# Editing a minibinder against a PAS fold-4 domain protein

The surface covered by this binder has two parts: a helix near the start of the target chain, where hydrophobic side chains lie among glutamates, and the neighbouring face of a beta sheet. The target is a PAS fold-4 domain-containing protein from Spirochaetaceae. The first helix of the 77-residue minibinder follows the target helix, while its second touches both helix and sheet. All structures and binding effects here are computed, and none are measured.

Target sequence: MDMSSDLQNEIVHVLQEENTIVFIMSHTGEYLSLLGGTNRALYSDGSVLIGKSYPDVLIKEKADYFQSLLEKVVRTEQALEIEYELSSSDFIEQMTEGPSSIQRFKGNLYPLEIDPADIQHKVVWVVHNITDKKNKPKRIPD

Starting binder: HLLSKEQLKRMDRIHDKLVDLMKEDKEVPRYLLYTLKFLFELIIEEAEEGDEEVDEEFIRMYKRFDKVMDEYLKKRQ

Computed backbone of the complex, before any changes:
């Protein structure tokens, strides 16, 4: 029994109901794997990103910003909570599935422990779509 | 929003298994710990924003998980 695989499969079911994506990122901005994010009303197909890095996918401004967040998390070894927007104009390649309007996301970034056998740090980037919450009379910071 | 009954049972199973592994000081992939912690917090926060009642057992499960996770990570620094 592969316990990690079993637990991962179980948590993916919950991620799908909560419309949440988990990316595993390299410290240099490469998309290594993803879990969840199958609701195309909220997300483009993230599987096309695997193996690509931010400069291959995003316009320079967003690529640089996302890279700076990874560098901060790795350097500080601290979790980071952010909010950000993405639209089709932020991507170099046209995304053919997923929402066409601007979307707002909550991102929680967590450092993975440095493994002496693996000198590359990784970052868990949890993404939750909050676009509908932005339209309520309350409190998503500008 | 609150999860379906099926997914709440699933979270309960994931919680129990991860807590047991951590208390036995066994290796657990940290991304699973962070993901489960995020899901607990998201569900509680969404219920509070919607002025909905969260099951007290769910809140107790979160608090137990958070405490066990904190102790586990401190030991492995």
């Amino acid at each position: 029994m592969d316990m990690s695989s079993d637990l991962q499969n179980e948590i993916v079911h919950v991620l799908q109901e909560e419309n949440t994506i988990v990316f595993i990122m390299s410290h240099t901005g490469e998309y290594l794997s993803l879990l969840g994010g199958t609701n195309r009303a909220l997300y483009s197909d993230g599987s096309v990103l695997i193996g690509k890095s931010y400069p291959d996918v995003l316009i320079k401004e967003k690529a640089d910003y996302f890279q700076s967040l990874l560098e901060k998390v790795v350097r500080t070894e601290q979790a980071l909570e952010i909010e950000y927007e993405l639209s089709s104009s932020d991507f170099i390649e046209q995304m053919t599935e997923g929402p066409s309007s601007i979307q707002r996301f909550k991102g929680n970034l967590y450092p993975l422990e440095i493994d002496p056998a693996d000198i590359q740090h990784k970052v868990v980037w949890v993404v939750h779509n909050i676009t509908d919450k932005k339209n309520k009379p309350k409190r998503i910071p500008d | 929003h609150l999860l379906s009954k099926e997914q709440l049972k699933r979270m309960d199973r994931i919680h129990d298994k991860l807590v047991d592994l951590m208390k036995e000081d066994k290796e657990v992939p940290r991304y699973l710990l962070y993901t489960l912690k995020f899901l607990f917090e998201l569900i509680i926060e969404e219920a509070e924003e919607g002025d909905e009642e969260v099951d007290e057992e769910f809140i107790r499960m979160y608090k137990r998980f958070d405490k066990v996770m904190d102790e586990y990570l401190k030991k492995r620094q």

Each candidate edits the parent sequence, meaning the best binder so far, and replaces it only if predicted to bind better. Target residues are marked as such; all others are the binder's.

## L3->I

Problem: How would binding shift if the binder took on L3->I?

Solution: It is predicted to strengthen, and the edit enters the parent sequence. In the opening loop, L3 rests against target V14, E17 and E18, which isoleucine only grazes. Nearby, Q7 gains a hydrogen bond to target E17, but L36 and L39 lose touch with target I11. These mixed changes do not clearly explain the gain.

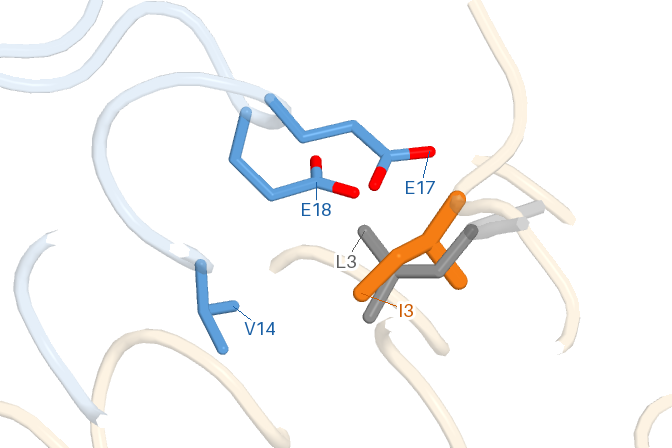
L3->I beside target V14, E17 and E18, with the old side chain gray, the new one orange and target residues blue. Each close-up shows one of several predicted models, with close polar atoms joined by dashes; some don't hold up in repeat predictions, and the text doesn't count them.

## L39->Y

Problem: Is L39->Y expected to enhance or reduce affinity?

Solution: It is expected to reduce it greatly. L39, in helix 2, fits against target V14, L15 and E18. With tyrosine, the binder cannot be placed reliably on the target. A bulky ring with a polar tip may not fit this space.

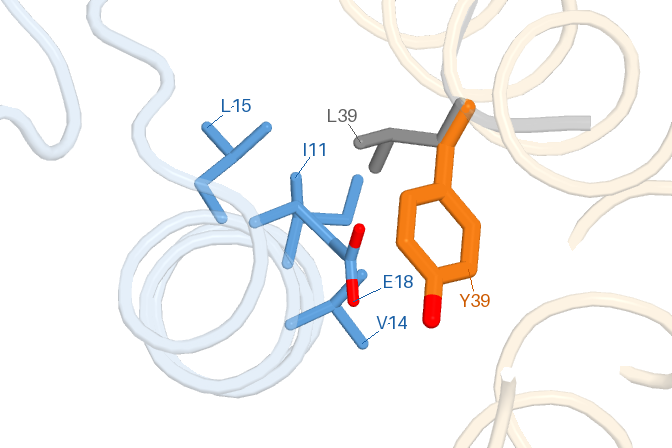
L39->Y with target I11, V14, L15 and E18.

## I3->T, Q7->M, I14->L and L18->H

Problem: Which way does predicted affinity move with these edits?

Solution: Downward. In helix 1, M7 cannot keep glutamine's hydrogen bonds to target E17 and the backbone of target H13, and H18 gives up leucine's packing against target L7. T3 meets target E17, and L14 reaches target L7. Either loss could matter, but neither is isolated.

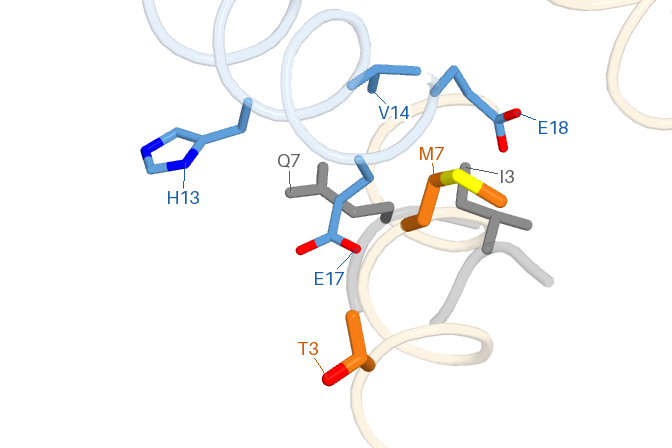
Q7->M and I3->T with target H13, V14, E17 and E18.

## K75->R

Problem: Does the K75->R candidate bind less well than the parent sequence?

Solution: No, it is predicted to bind about as well, and K75 stays. The edit preserves a positive charge in helix 3, where neither side chain makes lasting contact with the target.

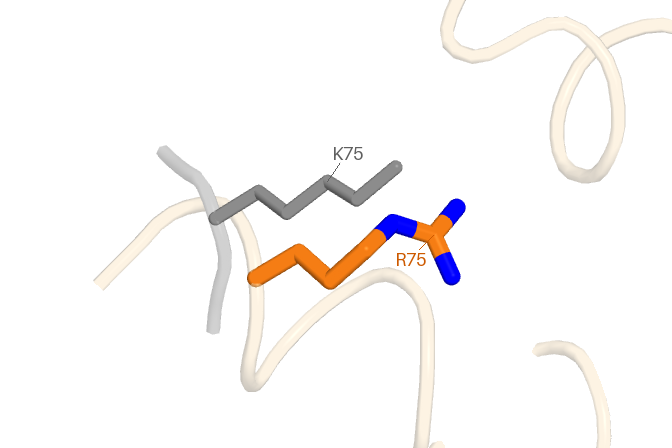
K75->R, with no target residue near enough to draw.

## I3->L, L8->K, L21->E and E49->D

Problem: How would binding shift with these edits?

Solution: It is predicted to weaken. I3->L undoes the earlier favorable edit. In helix 2, D49 loses glutamate's salt bridge to target K133, plausibly because aspartate is shorter. In helix 1, position 8 stays off the target and position 21 still only brushes target M3. Each edit's share is unknown.

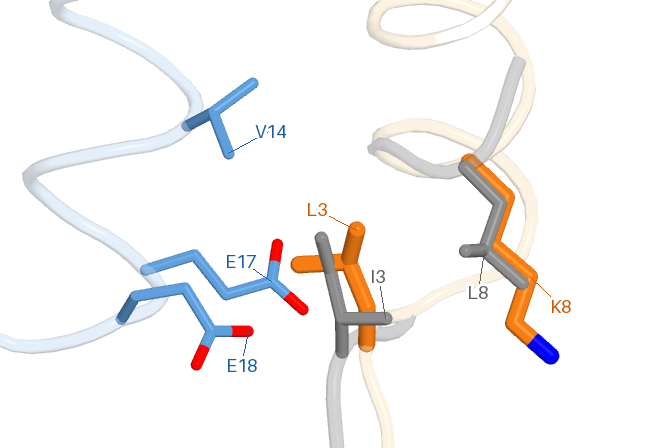
I3->L and L8->K with target V14, E17 and E18.

## Q7->H

Problem: Is Q7->H expected to be affinity-enhancing or affinity-reducing?

Solution: It is expected to be reducing. Histidine keeps a hydrogen bond to target E17, but loses the bond to the backbone of target H13 and the packing against target V14. Its rigid ring may follow the target helix less well than glutamine does.

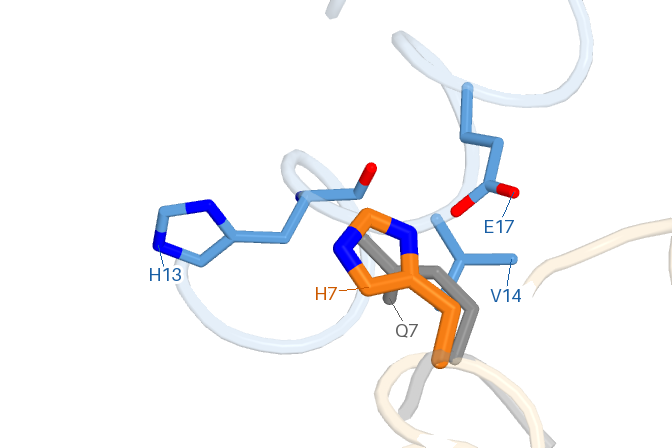
Q7->H with target H13, V14 and E17.

## R30->Q

Problem: In which direction does predicted affinity move with R30->Q?

Solution: It stays about level, so the parent sequence is unchanged. At the start of helix 2, R30 skims target L112, whereas glutamine lies against target E113 and hydrogen-bonds to its backbone and side chain. Such bonds may gain little because they replace bonds to water.

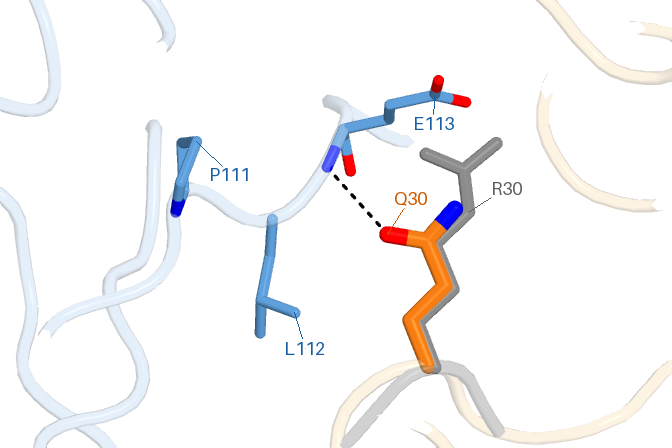
R30->Q with target P111, L112 and E113.

## I3->V, M11->F, R30->N and F38->E

Problem: Does this candidate bind less well than the parent sequence?

Solution: Yes, it is predicted to bind far less well. F38, in helix 2, covers target T20, N108, V126 and H128 on the sheet. Glutamate hydrogen-bonds to target Y110 but leaves target T20 and H128. V3 drifts off the target, F11 keeps methionine's contact with target V14, and N30 meets target L112. A charge beside hydrophobic target V126 is plausibly costly, though the other edits may contribute.

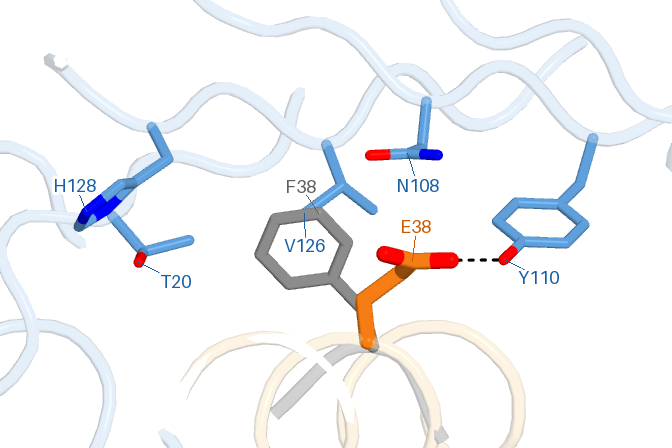
F38->E with target T20, N108, Y110, V126 and H128.

## Y34->M

Problem: How would binding shift if the binder took on Y34->M?

Solution: It is expected to weaken. Y34, in helix 2, leans on target Y110 and hydrogen-bonds to the backbone of target P111. Methionine holds neither contact, which suggests that a flexible chain is a poor substitute for the ring and its hydroxyl.

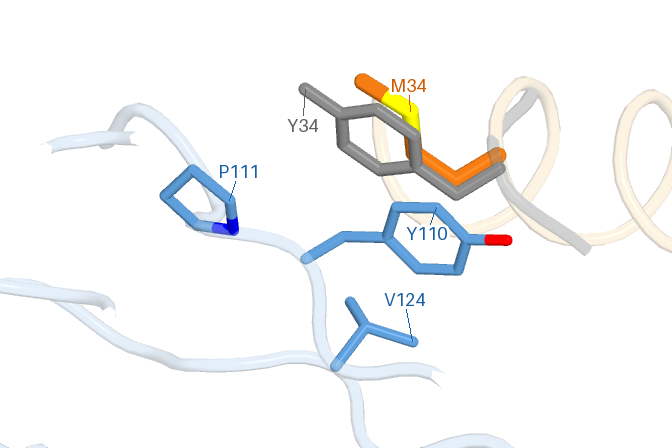
Y34->M with target Y110, P111 and V124.

## Y31->T, L32->N, F38->L and E46->D

Problem: Are these edits expected to enhance or reduce affinity?

Solution: They are expected to reduce it sharply. In the parent sequence, Y31 touches target Q8, I24 and L35, L32 sits against the target helix, F38 covers the sheet, and E46 pairs with target K133. These helix 2 residues all become smaller or more polar. No dependable bound structure emerges, so the new contacts are unknown.

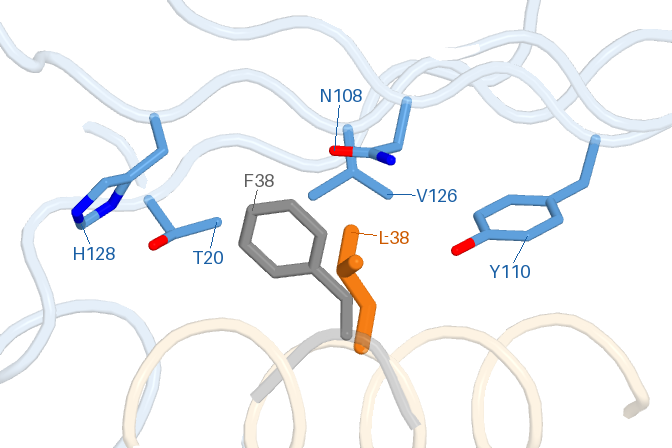
F38->L with target T20, N108, Y110, V126 and H128.

## F38->L

Problem: Which way does predicted affinity move with F38->L alone?

Solution: Steeply downward. Leucine still touches target N108 and V126 but falls short of target T20 and H128. Hydrophobic character alone therefore seems insufficient: this patch of sheet appears to need the breadth of a flat aromatic ring.

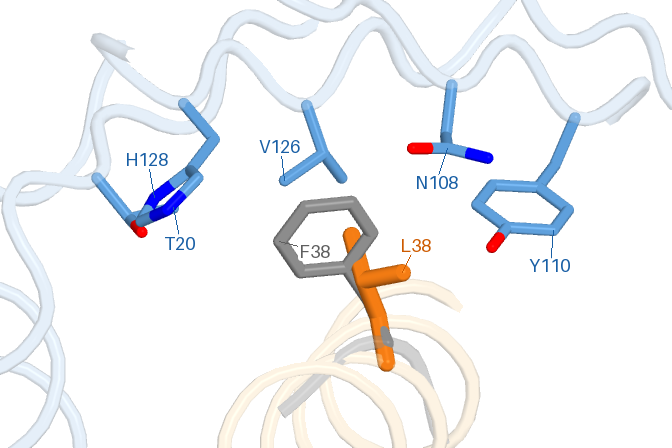
F38->L among target T20, N108, Y110, V126 and H128.

## Q7->T, D12->E, E27->D and R30->Q

Problem: Does this candidate bind less well than the parent sequence?

Solution: No, it is predicted to bind better, and all four edits carry forward. T7 loses contact with target H13 but keeps both the packing against target V14 and the hydrogen bond to target E17, a combination that methionine and histidine miss. Q30 bonds to the backbone of target E113, while positions 12 and 27 remain off the interface. R30->Q changes little alone, so T7 is a plausible contributor, but its effect is not isolated.

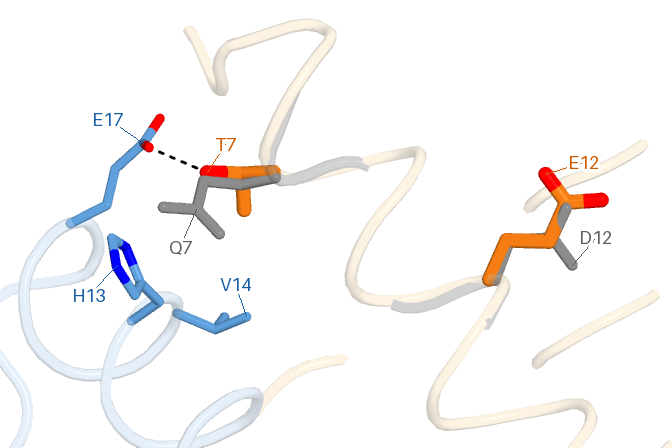
Q7->T and D12->E with target H13, V14 and E17.

## S4->K, Y34->W, F38->I and E49->Q

Problem: How would binding shift with these edits?

Solution: It is predicted to weaken. I38 picks up target Y110 but, like leucine, misses target T20 and H128. Uncharged Q49 loses the salt bridge to target K133. In the opening loop, K4 trades serine's hydrogen bonds to target E17 for a salt bridge, and W34 stays against target Y110. The losses at positions 38 and 49 are likely causes, though they cannot be separated.

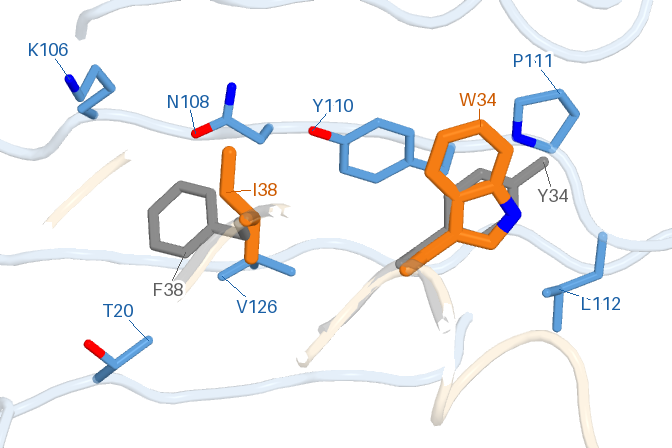
F38->I and Y34->W with target T20, N108, Y110 and V126.

## I3->M, L21->F, F38->L and L39->M

Problem: Is this combination expected to enhance or reduce affinity?

Solution: A large reduction is expected. Binder M3 settles against target E18, F21 keeps leucine's contact with target M3, and M39 adds target T20 to its contacts with the target helix. L38 again misses target T20 and H128. Since F38->L is so damaging alone, it could account for the drop.

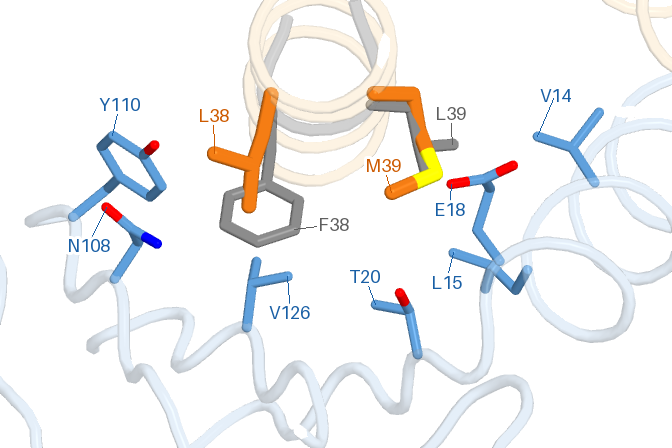
F38->L and L39->M with target V14, L15, E18, T20, N108 and V126.

## S4->M, Y31->W, L39->K and E45->R

Problem: In which direction do these edits move predicted affinity?

Solution: Far downward. The binder finds no reliable placement, so only the old contacts offer clues. K39 brings charge to where leucine meets target V14 and L15, and R45 reverses the charge that pairs with target K106. M4 removes a hydroxyl that bonds to target E17, and W31 adds bulk near target I24 and L35. Any of these could contribute.

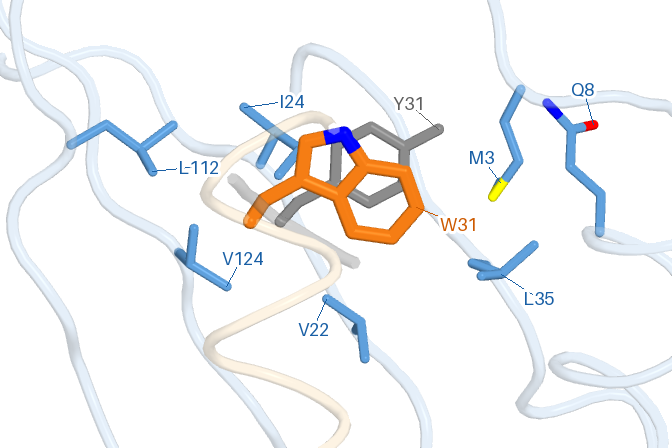
Y31->W with target Q8, V22, I24 and L35.

## L18->F, L21->F, Q30->Y and Y31->A

Problem: Does this candidate bind less well than the parent sequence?

Solution: No, predicted binding is about the same, and the edits are not kept. A31 loses tyrosine's hydrogen bond to target Q8 and its close fit with target I24 and L35. Y30 touches target E113 without glutamine's backbone bond. Meanwhile, F18 spreads from target L7 to target M3 and I11, and F21 remains on target M3. The added packing may offset the losses, or Y31 may matter less than its contacts suggest.

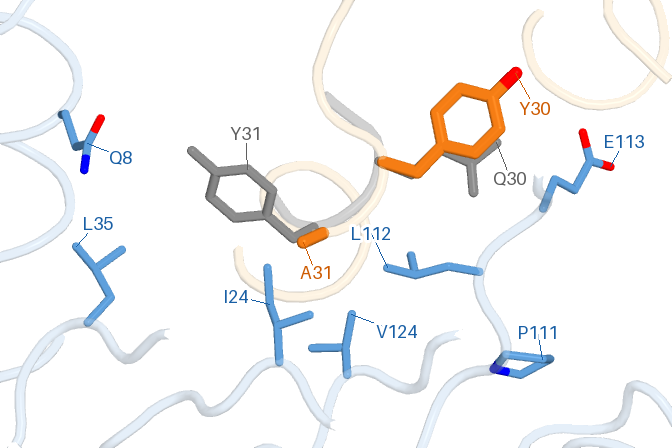
Y31->A and Q30->Y with target Q8, I24, L35 and E113.

## K23->L

Problem: How would binding shift if the binder took on K23->L?

Solution: It is predicted to stay much the same, and K23 remains. Neither lysine nor leucine engages the target from this helix 1 position, which probably explains why removing the charge matters so little.

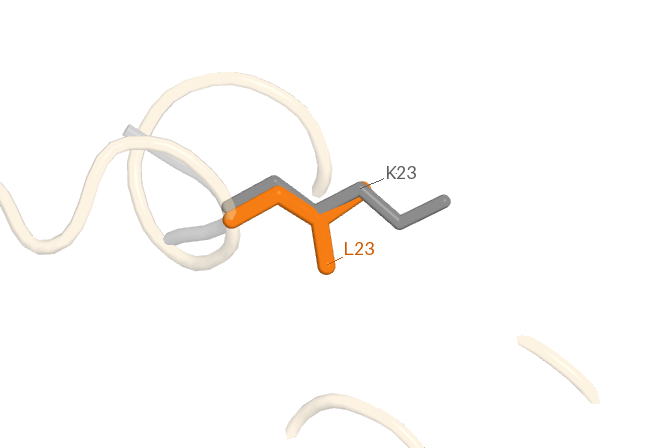
K23->L, with no target residue close enough to show.

## I3->R, P29->L, Y34->K and E46->N

Problem: Are these edits expected to enhance or reduce affinity?

Solution: They are expected to reduce it greatly. R3 gains a salt bridge to target E18, but S4 and T7 lose their hydrogen bonds to target E17. N46 swaps a salt bridge to target K133 for a hydrogen bond and lets go of target H128. K34 reaches target Y110 and P111 without a ring, and L29 loses the loop proline's light contact with target S4. No single cause is isolated.

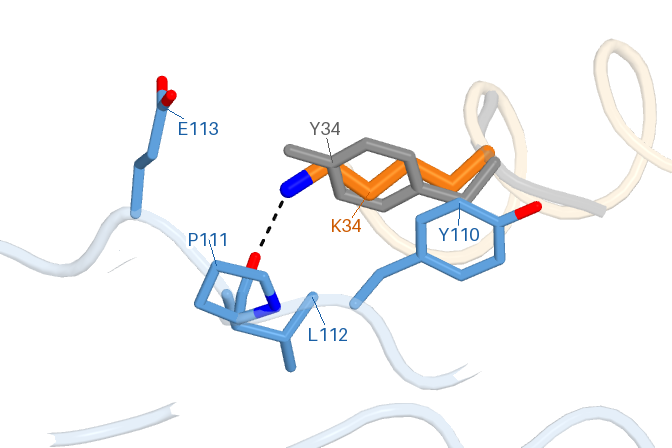
Y34->K with target Y110, P111, L112 and E113.

## What this target wants from a binder

The best design carries L3->I, Q7->T, D12->E, E27->D and R30->Q. It is predicted to bind better than the start, with a confidently modelled interface.

Final binder: HLISKETLKRMERIHDKLVDLMKEDKDVPQYLLYTLKFLFELIIEEAEEGDEEVDEEFIRMYKRFDKVMDEYLKKRQ

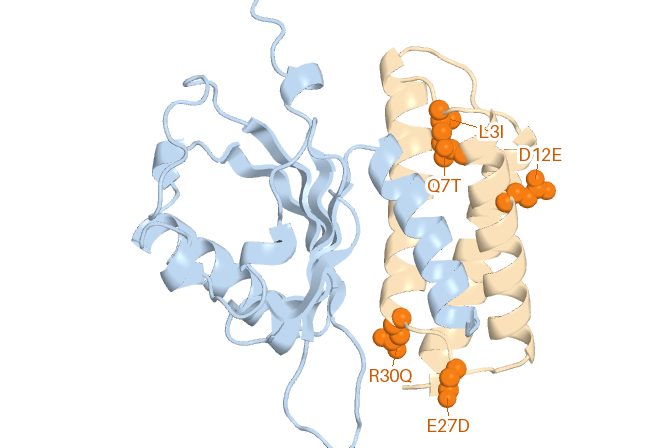
The final complex, with the target pale blue, the binder pale orange and side chains that differ from the start as orange spheres.

The clearest predicted preferences lie in helix 2 and rest on single edits: phenylalanine at 38 across the sheet, leucine at 39 against target V14 and L15, and tyrosine at 34 beside target Y110.

Along the target helix, the predictions favor isoleucine over leucine at 3, and a side chain at 7, such as threonine, that both touches target V14 and hydrogen-bonds to target E17. Combined edits give weaker support for serine at 4 and for glutamates at 45, 46 and 49, facing target K106 and K133. Positions 23, 30 and 75 tolerate the single edits tried.

The predictions argue against aliphatic or charged replacements at 38, tyrosine and probably lysine at 39, methionine at 34 and histidine at 7.